Researcher: What surface does this nanobody cover on Gloeobacter ClpS, the ATP-dependent Clp protease adapter protein?

The target sequence: MSTETLERKSVQRKPMPLYKVLLHNDDHTPMNYVIEVLMKTIPKMQPSKARKIMLEAHNGGVAVVIVCALEHAEFYSESLNRHNLTSTYEPDC

The starting nanobody: QVQLQESGGGLVQAGGSLRLSCAASGSDLSDYPVGWYRQAPGKQREFVAISNDDYAYFAGSVKGRFTISRDNAKNTVYLQMNSLEPEDTAVYYCNVAEGIIQYWGQGTQVTVSA

Computed backbone of the complex, before any changes:
């Protein structure tokens, strides 16, 4: 009984790894289309936040879209690329 | 708060089929990708699939055998599992995420006998 409790508490010393989903600048993609795809792909994405992300990518070359677990990051990045945006993911560390 | 409940698990012979359901309350599943994971005894939880209204992405071990569908009116996602193998035996969980926060169901047992 106490052994199971102690092991459960010690398991939290390895937190779940998180990943950044990145949007890269693409000067050939209309800005309104980028906003539309972000809102379609990312849960609860608001128009003002999508515009901010799009502008950050445009002005600085790259923006963070969302931070999430690996499998969700893979899914979001693939979804953005399927809509002809340029997206990658990398560890959030 | 999103609450998820899996159902449809059971015992099936190899080569058989099962359909799992993931029903949600507290949020609209049409707004989220829904993930499916499984955990066999003594093993780590492993990814099975994730889908939204646009497409689905499957783990290699289940690709071509499993499909996903949604009924947004019932706020439910289905995992159709065909050509089941004993190695598919596990507790199956559905999952949604809001950024870094993940919500999990209680799981439903799938047992595939030889």
């Amino acid at each position: 009984m106490s052994t199971e409790t102690l092991e459960r508490k010690s398991v939290q010393r390895k937190p779940m790894p998180l990943y950044k989903v990145l949007l890269h600048n693409d000067d050939h993609t209309p800005m309104n289309y980028v906003i539309e795809v972000l809102m379609k792909t990312i849960p609860k994405m608001q128009p003002s936040k999508a515009r901010k992300i799009m502008l950050e990518a445009h002005n600085g070359g790259v923006a963070v879209v969302i931070v999430c677990a690996l499998e969700h990051a893979e899914f979001y990045s693939e979804s953005l690329n399927r809509h002809n945006l340029t997206s990658t993911y990398e560890p959030d560390c | 708060q999103v609450q998820l409940q899996e159902s449809g698990g059971g015992l099936v012979q190899a080569g058989g089929s099962l359909r799992l359901s993931c029903a949600a309350s507290g949020s609209d599943l049409s707004d989220y990708p829904v993930g499916w994971y499984r955990q066999a005894p003594g093993k780590q939880r492993e990814f099975v699939a994730i889908s939204n209204d646009d497409y689905a992405y499957f783990a290699g071990s289940v690709k071509g055998r499993f499909t996903i569908s949604r009924d947004n009116a019932k706020n439910t996602v289905y995992l159709q599992m065909n050509s089941l193998e004993p190695e598919d035996t596990a507790v199956y969980y559905c999952n949604v995420a809001e950024g870094i926060i993940q919500y999990w169901g209680q799981g439903t047992q799938v047992t595939v006998s030889a």

Modeller: It mainly covers a helical face running from E71 to H83, with H72 and F75 at its heart, plus a neighbouring strand and loops. Numbering is sequential along each chain and follows no antibody scheme. The structures and binding effects, however plausible, are computed rather than measured.

Researcher: The first round is Y55G, in CDR2. The tyrosine lies against target F75, E78, S79 and R82, hydrogen bonding to the backbone of F75 and S79. Does the mutation strengthen the binder's hold?

Modeller: No, predicted binding stays roughly where it was, so the starting sequence remains the working design. Glycine only grazes target F75 and R82, but the pose shifts and binder D54 gains a salt bridge to R82, which may offset the lost ring.

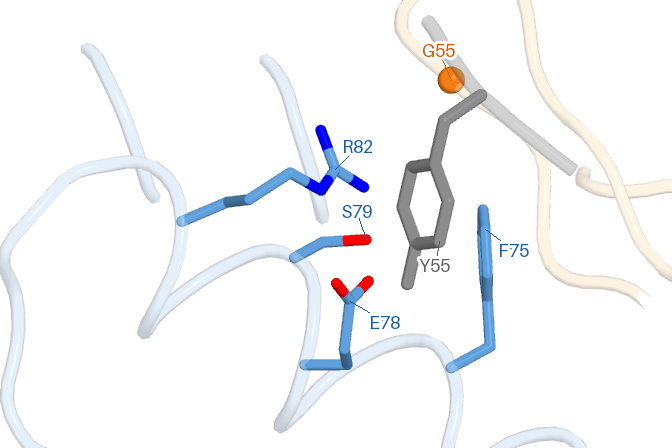
Y55G, with the old side chain gray, the new residue orange, and target F75, E78, S79 and R82 blue. Dashes in these pictures mark polar contacts in a single prediction; the text counts only contacts that most of the models share.

Researcher: Binder I50, also in CDR2, rests on target H72 and F75. Following I50V, how does the binder compare with the working design?

Modeller: It is predicted to bind worse, so isoleucine stays. Valine, one carbon smaller, keeps F75 but loses H72 as the pose shifts. It seems too short to span both rings.

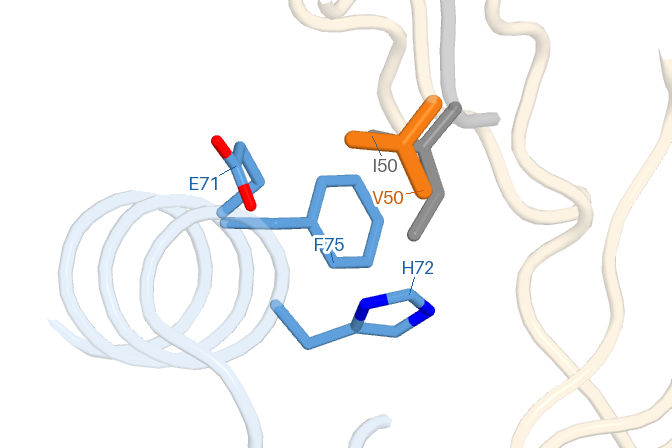
I50V beside target E71, H72 and F75.

Researcher: Y57 in CDR2 only brushes target E74 and F75. Could Y57R boost affinity?

Modeller: Yes, it is expected to boost binding, and R57 joins the working design. The pose adjusts, and arginine forms salt bridges with target E74 and E78. These glutamates sit one helical turn apart, which probably suits a long, positively charged side chain.

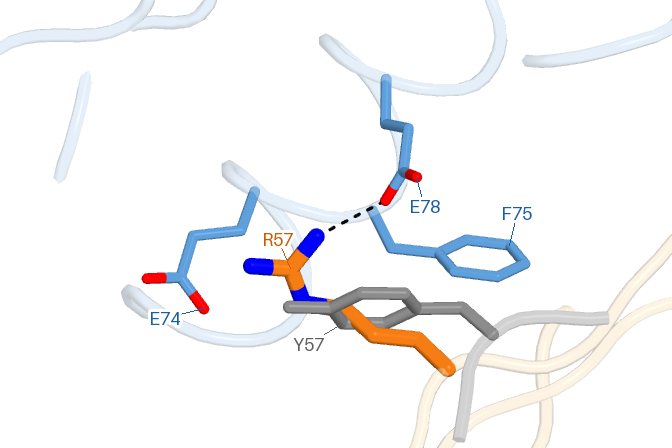
Y57R with target E74, F75 and E78.

Researcher: With R57 in place, binder I50 still touches target H72 and F75. Does I50V strengthen the hold in this setting?

Modeller: No, modelled binding gets weaker. Valine again loses H72, this time without a change of pose, which points more directly to the missing contact as the cause.

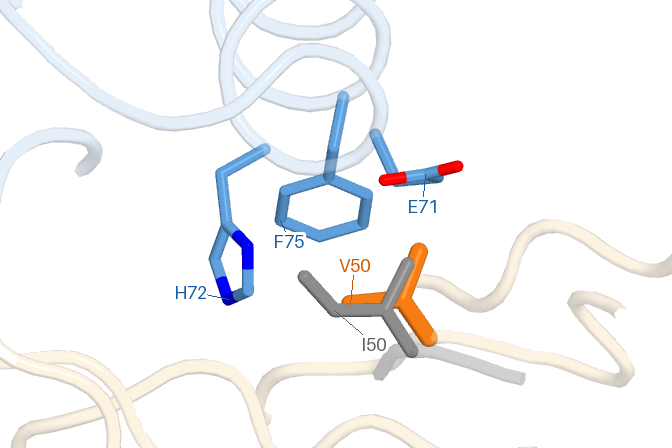
I50V in the R57 design, near target E71, H72 and F75.

Researcher: Binder Y55 still lies along the target helix from F75 to R82. How does the binder compare after Y55K?

Modeller: It is predicted to bind far worse. Lysine touches target F75 and pairs with E78, but loses the backbone hydrogen bonds and brings positive charge near R82. The binder shifts toward target M16, giving up contacts with P43 and L18. Since glycine is tolerated here, repulsion is a likelier explanation than loss of the ring alone.

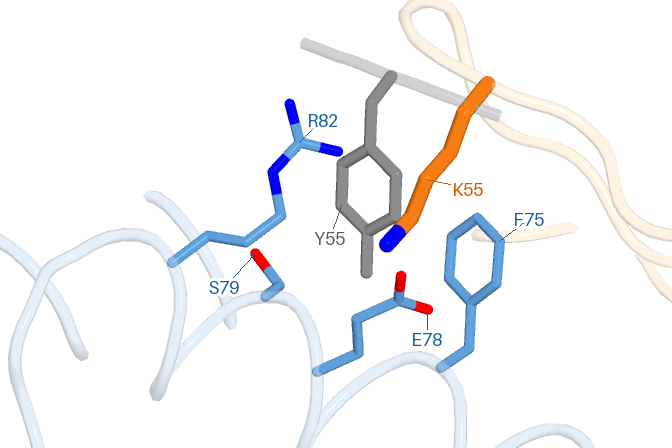
Y55K among target F75, E78, S79 and R82.

Researcher: S51 in CDR2 has only a glancing contact with target F75. Could S51K raise affinity?

Modeller: No, computed binding stays level, and serine remains. Lysine hardly reaches F75 either. In the shifted pose, binder R57 gains contact with F75, while binder Y37 loses its hydrogen bond to target E71 and binder I50 leaves target H72.

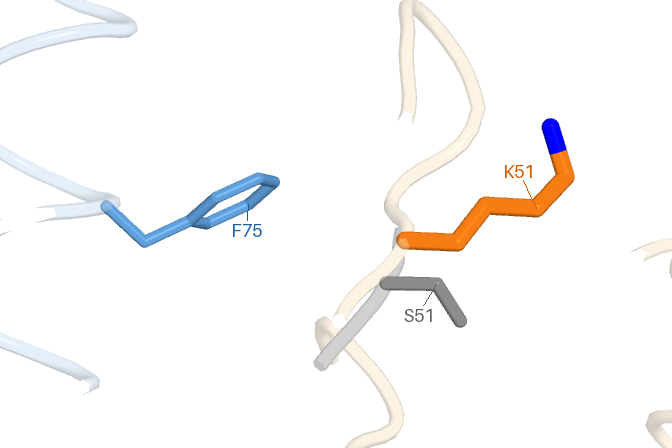
S51K next to target F75.

Researcher: N95 in CDR3 now sits at the edge of contact with target H72. Does N95Y tighten the hold?

Modeller: No, predicted binding gets much weaker. Tyrosine reaches target M16, A69 and H72, and binder P33 gains a backbone hydrogen bond to H72. However, the shift pulls binder P33 off target P43 and binder I100 off target V67. The bulky ring may gain its contacts by displacing the binder from a better fit.

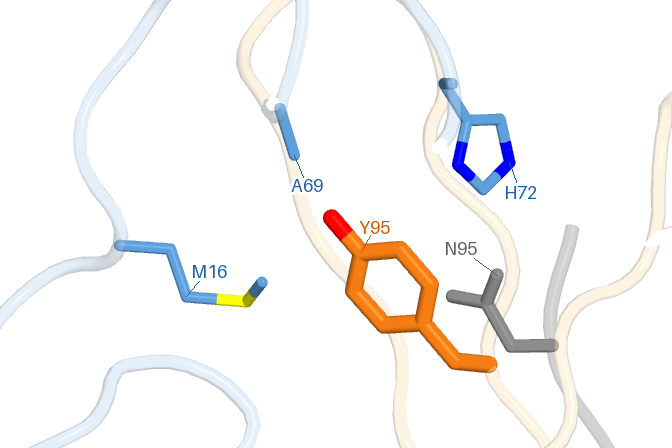
N95Y with target M16, A69 and H72.

Researcher: Binder P33, in CDR1, touches target P43, F75 and Y76, while binder Y55 lines the helix and R57 bridges its two glutamates. Following P33A/Y55P/R57K, how does binding compare?

Modeller: It is modelled as far worse. A33 loses target P43, P55 keeps only R82, and K57 pairs with E78 but not E74. Binder D54 gains bonds to target S79 and R82 as the pose moves, apparently too little to compensate. No single mutation can be blamed.

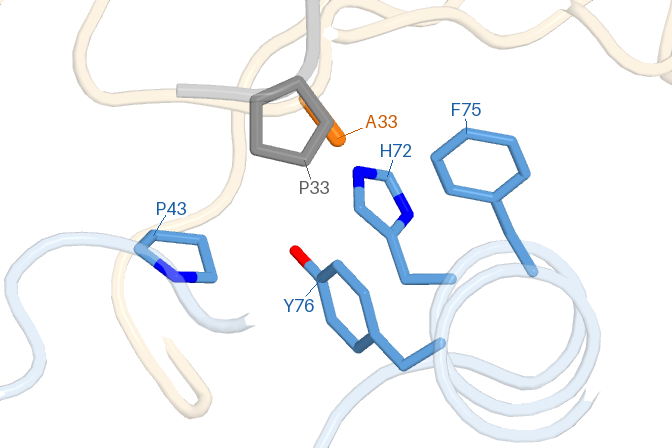
P33A near target P43, H72, F75 and Y76.

Researcher: Could I50T, at the binder position spanning target H72 and F75, boost affinity?

Modeller: No, it is expected to reduce binding sharply. Threonine keeps only F75. Binder Y37 loses its hydrogen bond to target E71, and binder Y55 trades its bond to target S79 for one to E78. A side chain both shorter and more polar probably suits these rings poorly.

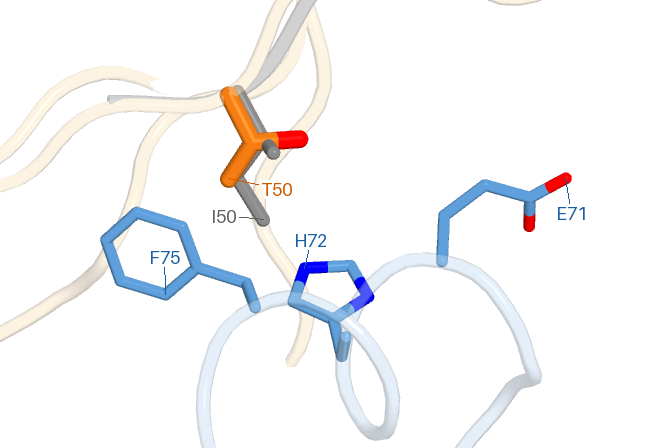
I50T beside target E71, H72 and F75.

Researcher: Y32 in CDR1 leans on target P43. Does Y32F strengthen binding?

Modeller: No, predicted binding is about unchanged, so tyrosine stays. Phenylalanine touches target P43 and K44, suggesting that the ring is enough and the hydroxyl contributes little.

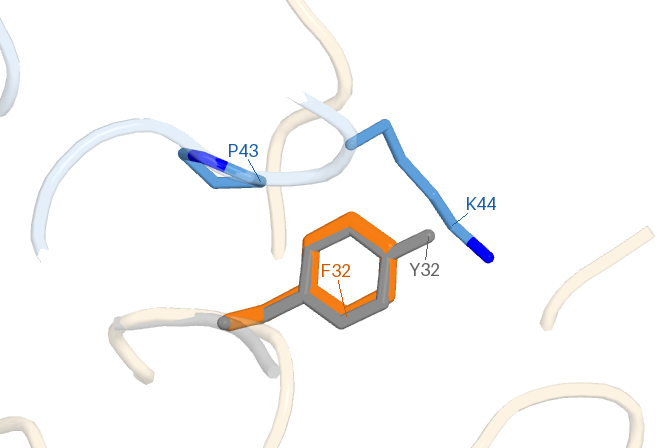
Y32F with target P43 and K44.

Researcher: How does the binder compare after I50P replaces the isoleucine lying against target H72 and F75?

Modeller: Its predicted binding is far worse. No reliable pose emerges, so there are no contacts to interpret. Proline restricts the backbone and lacks an amide hydrogen, so it might distort this part of CDR2.

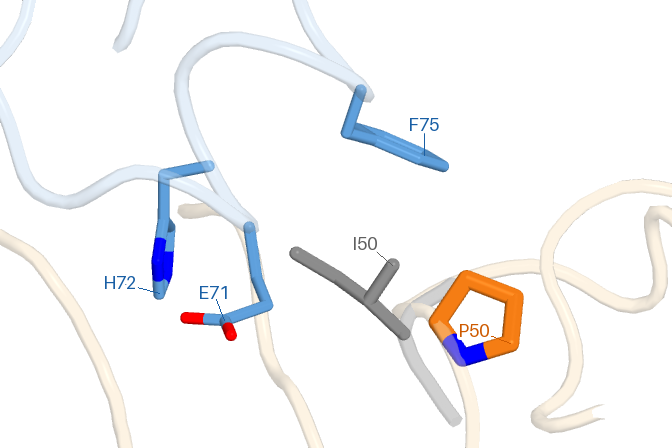
I50P laid onto the earlier design's pose, with target E71, H72 and F75.

Researcher: G99 in CDR3 skims the target strand at I66, V67 and C68. Could G99T improve affinity?

Modeller: No, it is expected to reduce binding. Threonine makes only faint contact with target V67, C68 and A69. As the pose shifts, binder I100 leaves V67 and binder Y55 loses its bond to target S79. The loop may need glycine's small size or flexibility.

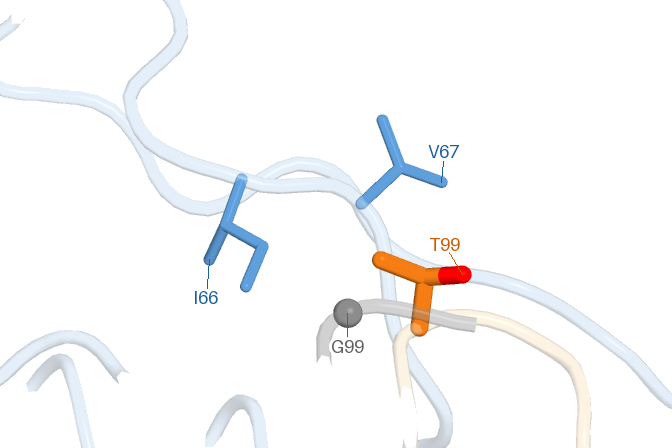
G99T near target I66 and V67.

Researcher: In the binder, D31 of CDR1 grazes target P43, D53 of CDR2 has no stable partner, and Q102 of CDR3 touches target M16. Does D31E/D53E/Q102M strengthen the hold?

Modeller: Yes, modelled binding strengthens, and all three enter the working design. E31 forms a salt bridge with target K44, E53 still lacks a partner, and M102 settles against target A69 and H72. Either the charge pair or the hydrophobic contact could help, but this round cannot separate the mutations.

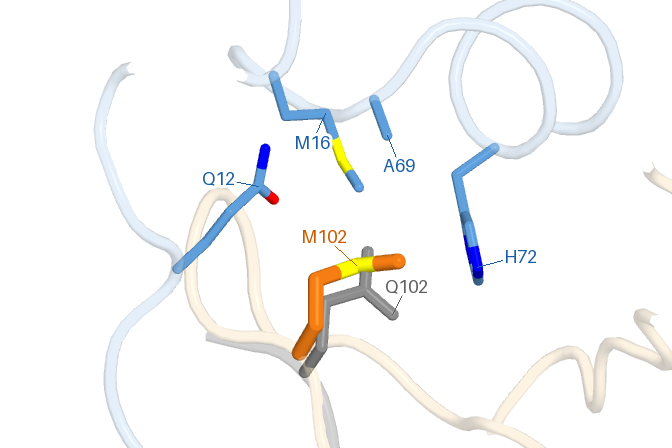
Q102M with target Q12, M16, A69 and H72.

Researcher: In this new working design, I50 again spans target H72 and F75. Following I50V, how does it compare?

Modeller: It is predicted to bind far worse. Valine loses H72, and in the shifted pose binder N95 also loses its hydrogen bond to that histidine, although binder Y32 gains target K44. Losing two links to H72 may explain the larger penalty.

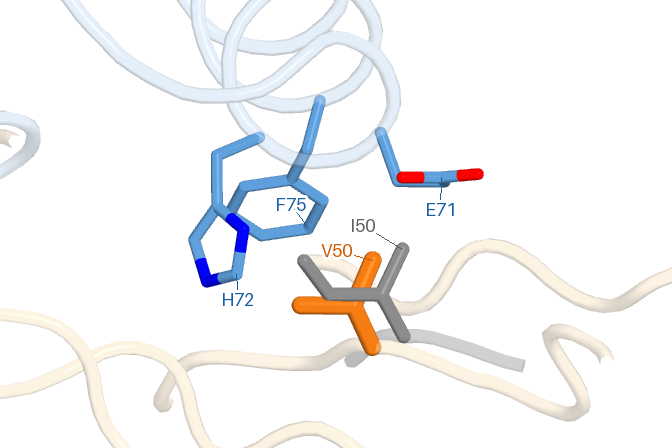
I50V in the M102 design, near target E71, H72 and F75.

Researcher: In CDR3, A97 touches target H72, E98 touches target K44, and I100 covers target L18 and V67. Could A97E/E98A/I100L boost affinity?

Modeller: No, computed binding stays level, and the set is not kept. E97 hydrogen bonds to target H72 and the A69 backbone, but A98 loses contact and L100 keeps only L18. With the pose shifted, binder Y55 and N95 lose their earlier hydrogen bonds, while new ones form to target E78 and H83. Gains and losses plausibly cancel.

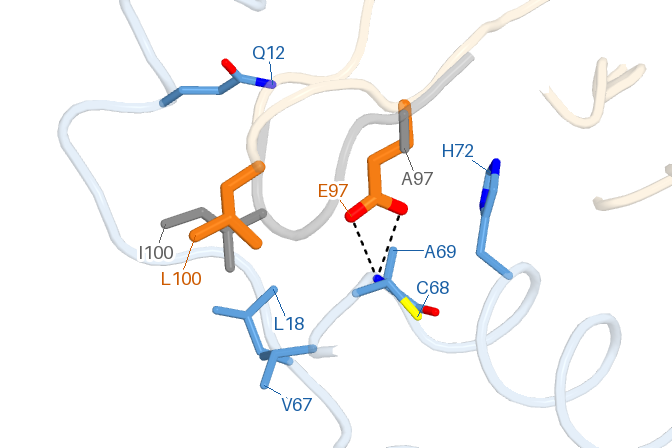
I100L and A97E with target L18, V67, C68, A69 and H72.

Researcher: Binder Y55 contacts target F75, E78, S79 and R82, with two hydrogen bonds to the helix backbone. Does Y55F strengthen the hold?

Modeller: Yes, predicted binding strengthens, and F55 is carried forward. The ring keeps the same neighbours without the hydrogen bonds. Perhaps those bonds do not repay the cost of stripping water from the hydroxyl.

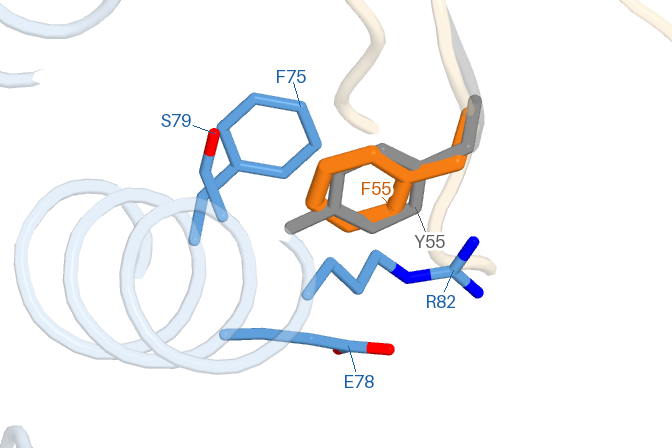
Y55F among target F75, E78, S79 and R82.

Researcher: Binder E31 pairs with target K44. Following E31Q, how does the binder compare?

Modeller: It is predicted to bind comparably, so E31 stays. Neutral glutamine loses the salt bridge and merely brushes target P43, which suggests that the bridge adds little.

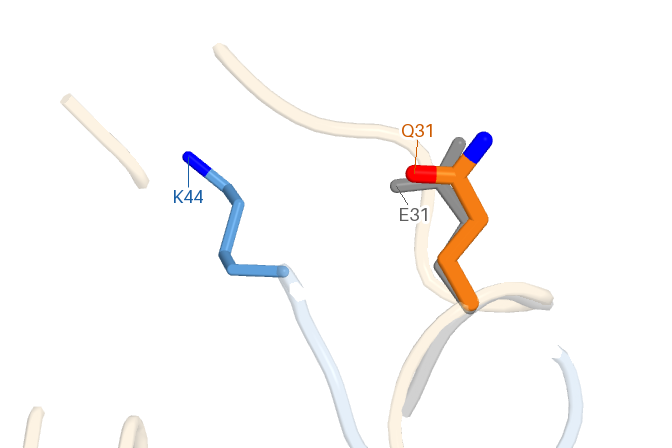
E31Q beside target K44.

Researcher: Could E31D, which keeps the charge facing target K44 on a shorter side chain, boost affinity?

Modeller: No, binding is expected to stay level, and E31 remains. Aspartate also loses the bridge and only grazes target P43. Because this undoes one of the three earlier mutations, their gain probably comes from the other two. The contacts favor Q102M over D53E, though neither is isolated.

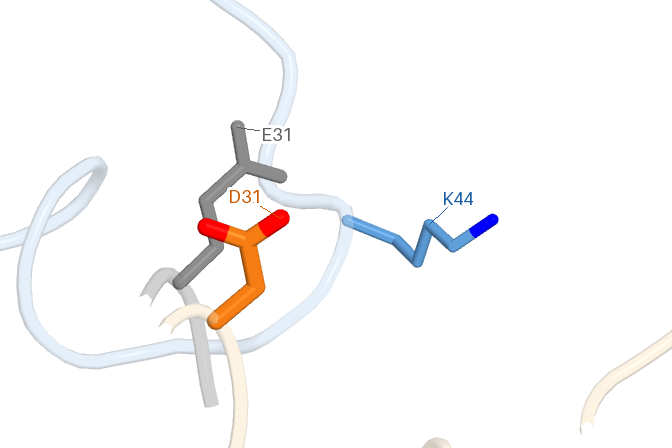
E31D beside target K44.

Researcher: Which design is best overall?

Modeller: The one carrying D31E/D53E/Y55F/Y57R/Q102M. It is predicted to bind far better than the start, with a confidently modelled interface.

Its sequence: QVQLQESGGGLVQAGGSLRLSCAASGSDLSEYPVGWYRQAPGKQREFVAISNEDFARFAGSVKGRFTISRDNAKNTVYLQMNSLEPEDTAVYYCNVAEGIIMYWGQGTQVTVSA

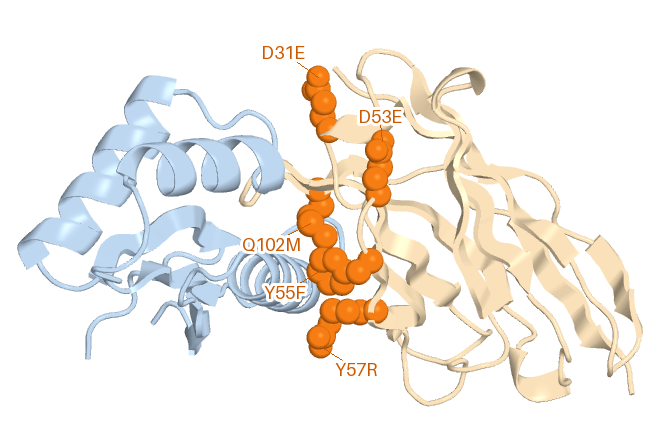
The final complex, with the target pale blue, the binder pale orange and the side chains that differ from the start as orange spheres.

Researcher: What does this target want from a binder?

Modeller: The predictions favor hydrophobic cover over target H72 and F75, with matching charge alongside. Binder position 50 does best as isoleucine, which reaches both rings, whereas valine, threonine and proline all fare worse. Position 55 favors phenylalanine along the helix, and position 57 an arginine that reaches target E74 and E78. Methionine at 102 probably helps by covering H72.

Around these, the favored binder keeps P33 against target P43, F75 and Y76, Y37 bonded to target E71, and I100 on target L18 and V67. Binder positions 31, 32 and 51 tolerate the mutations tried. The predictions argue against lysine at 55, near target R82, and against extra bulk at 95 or 99, where a larger side chain can shift the binder and cost contacts elsewhere.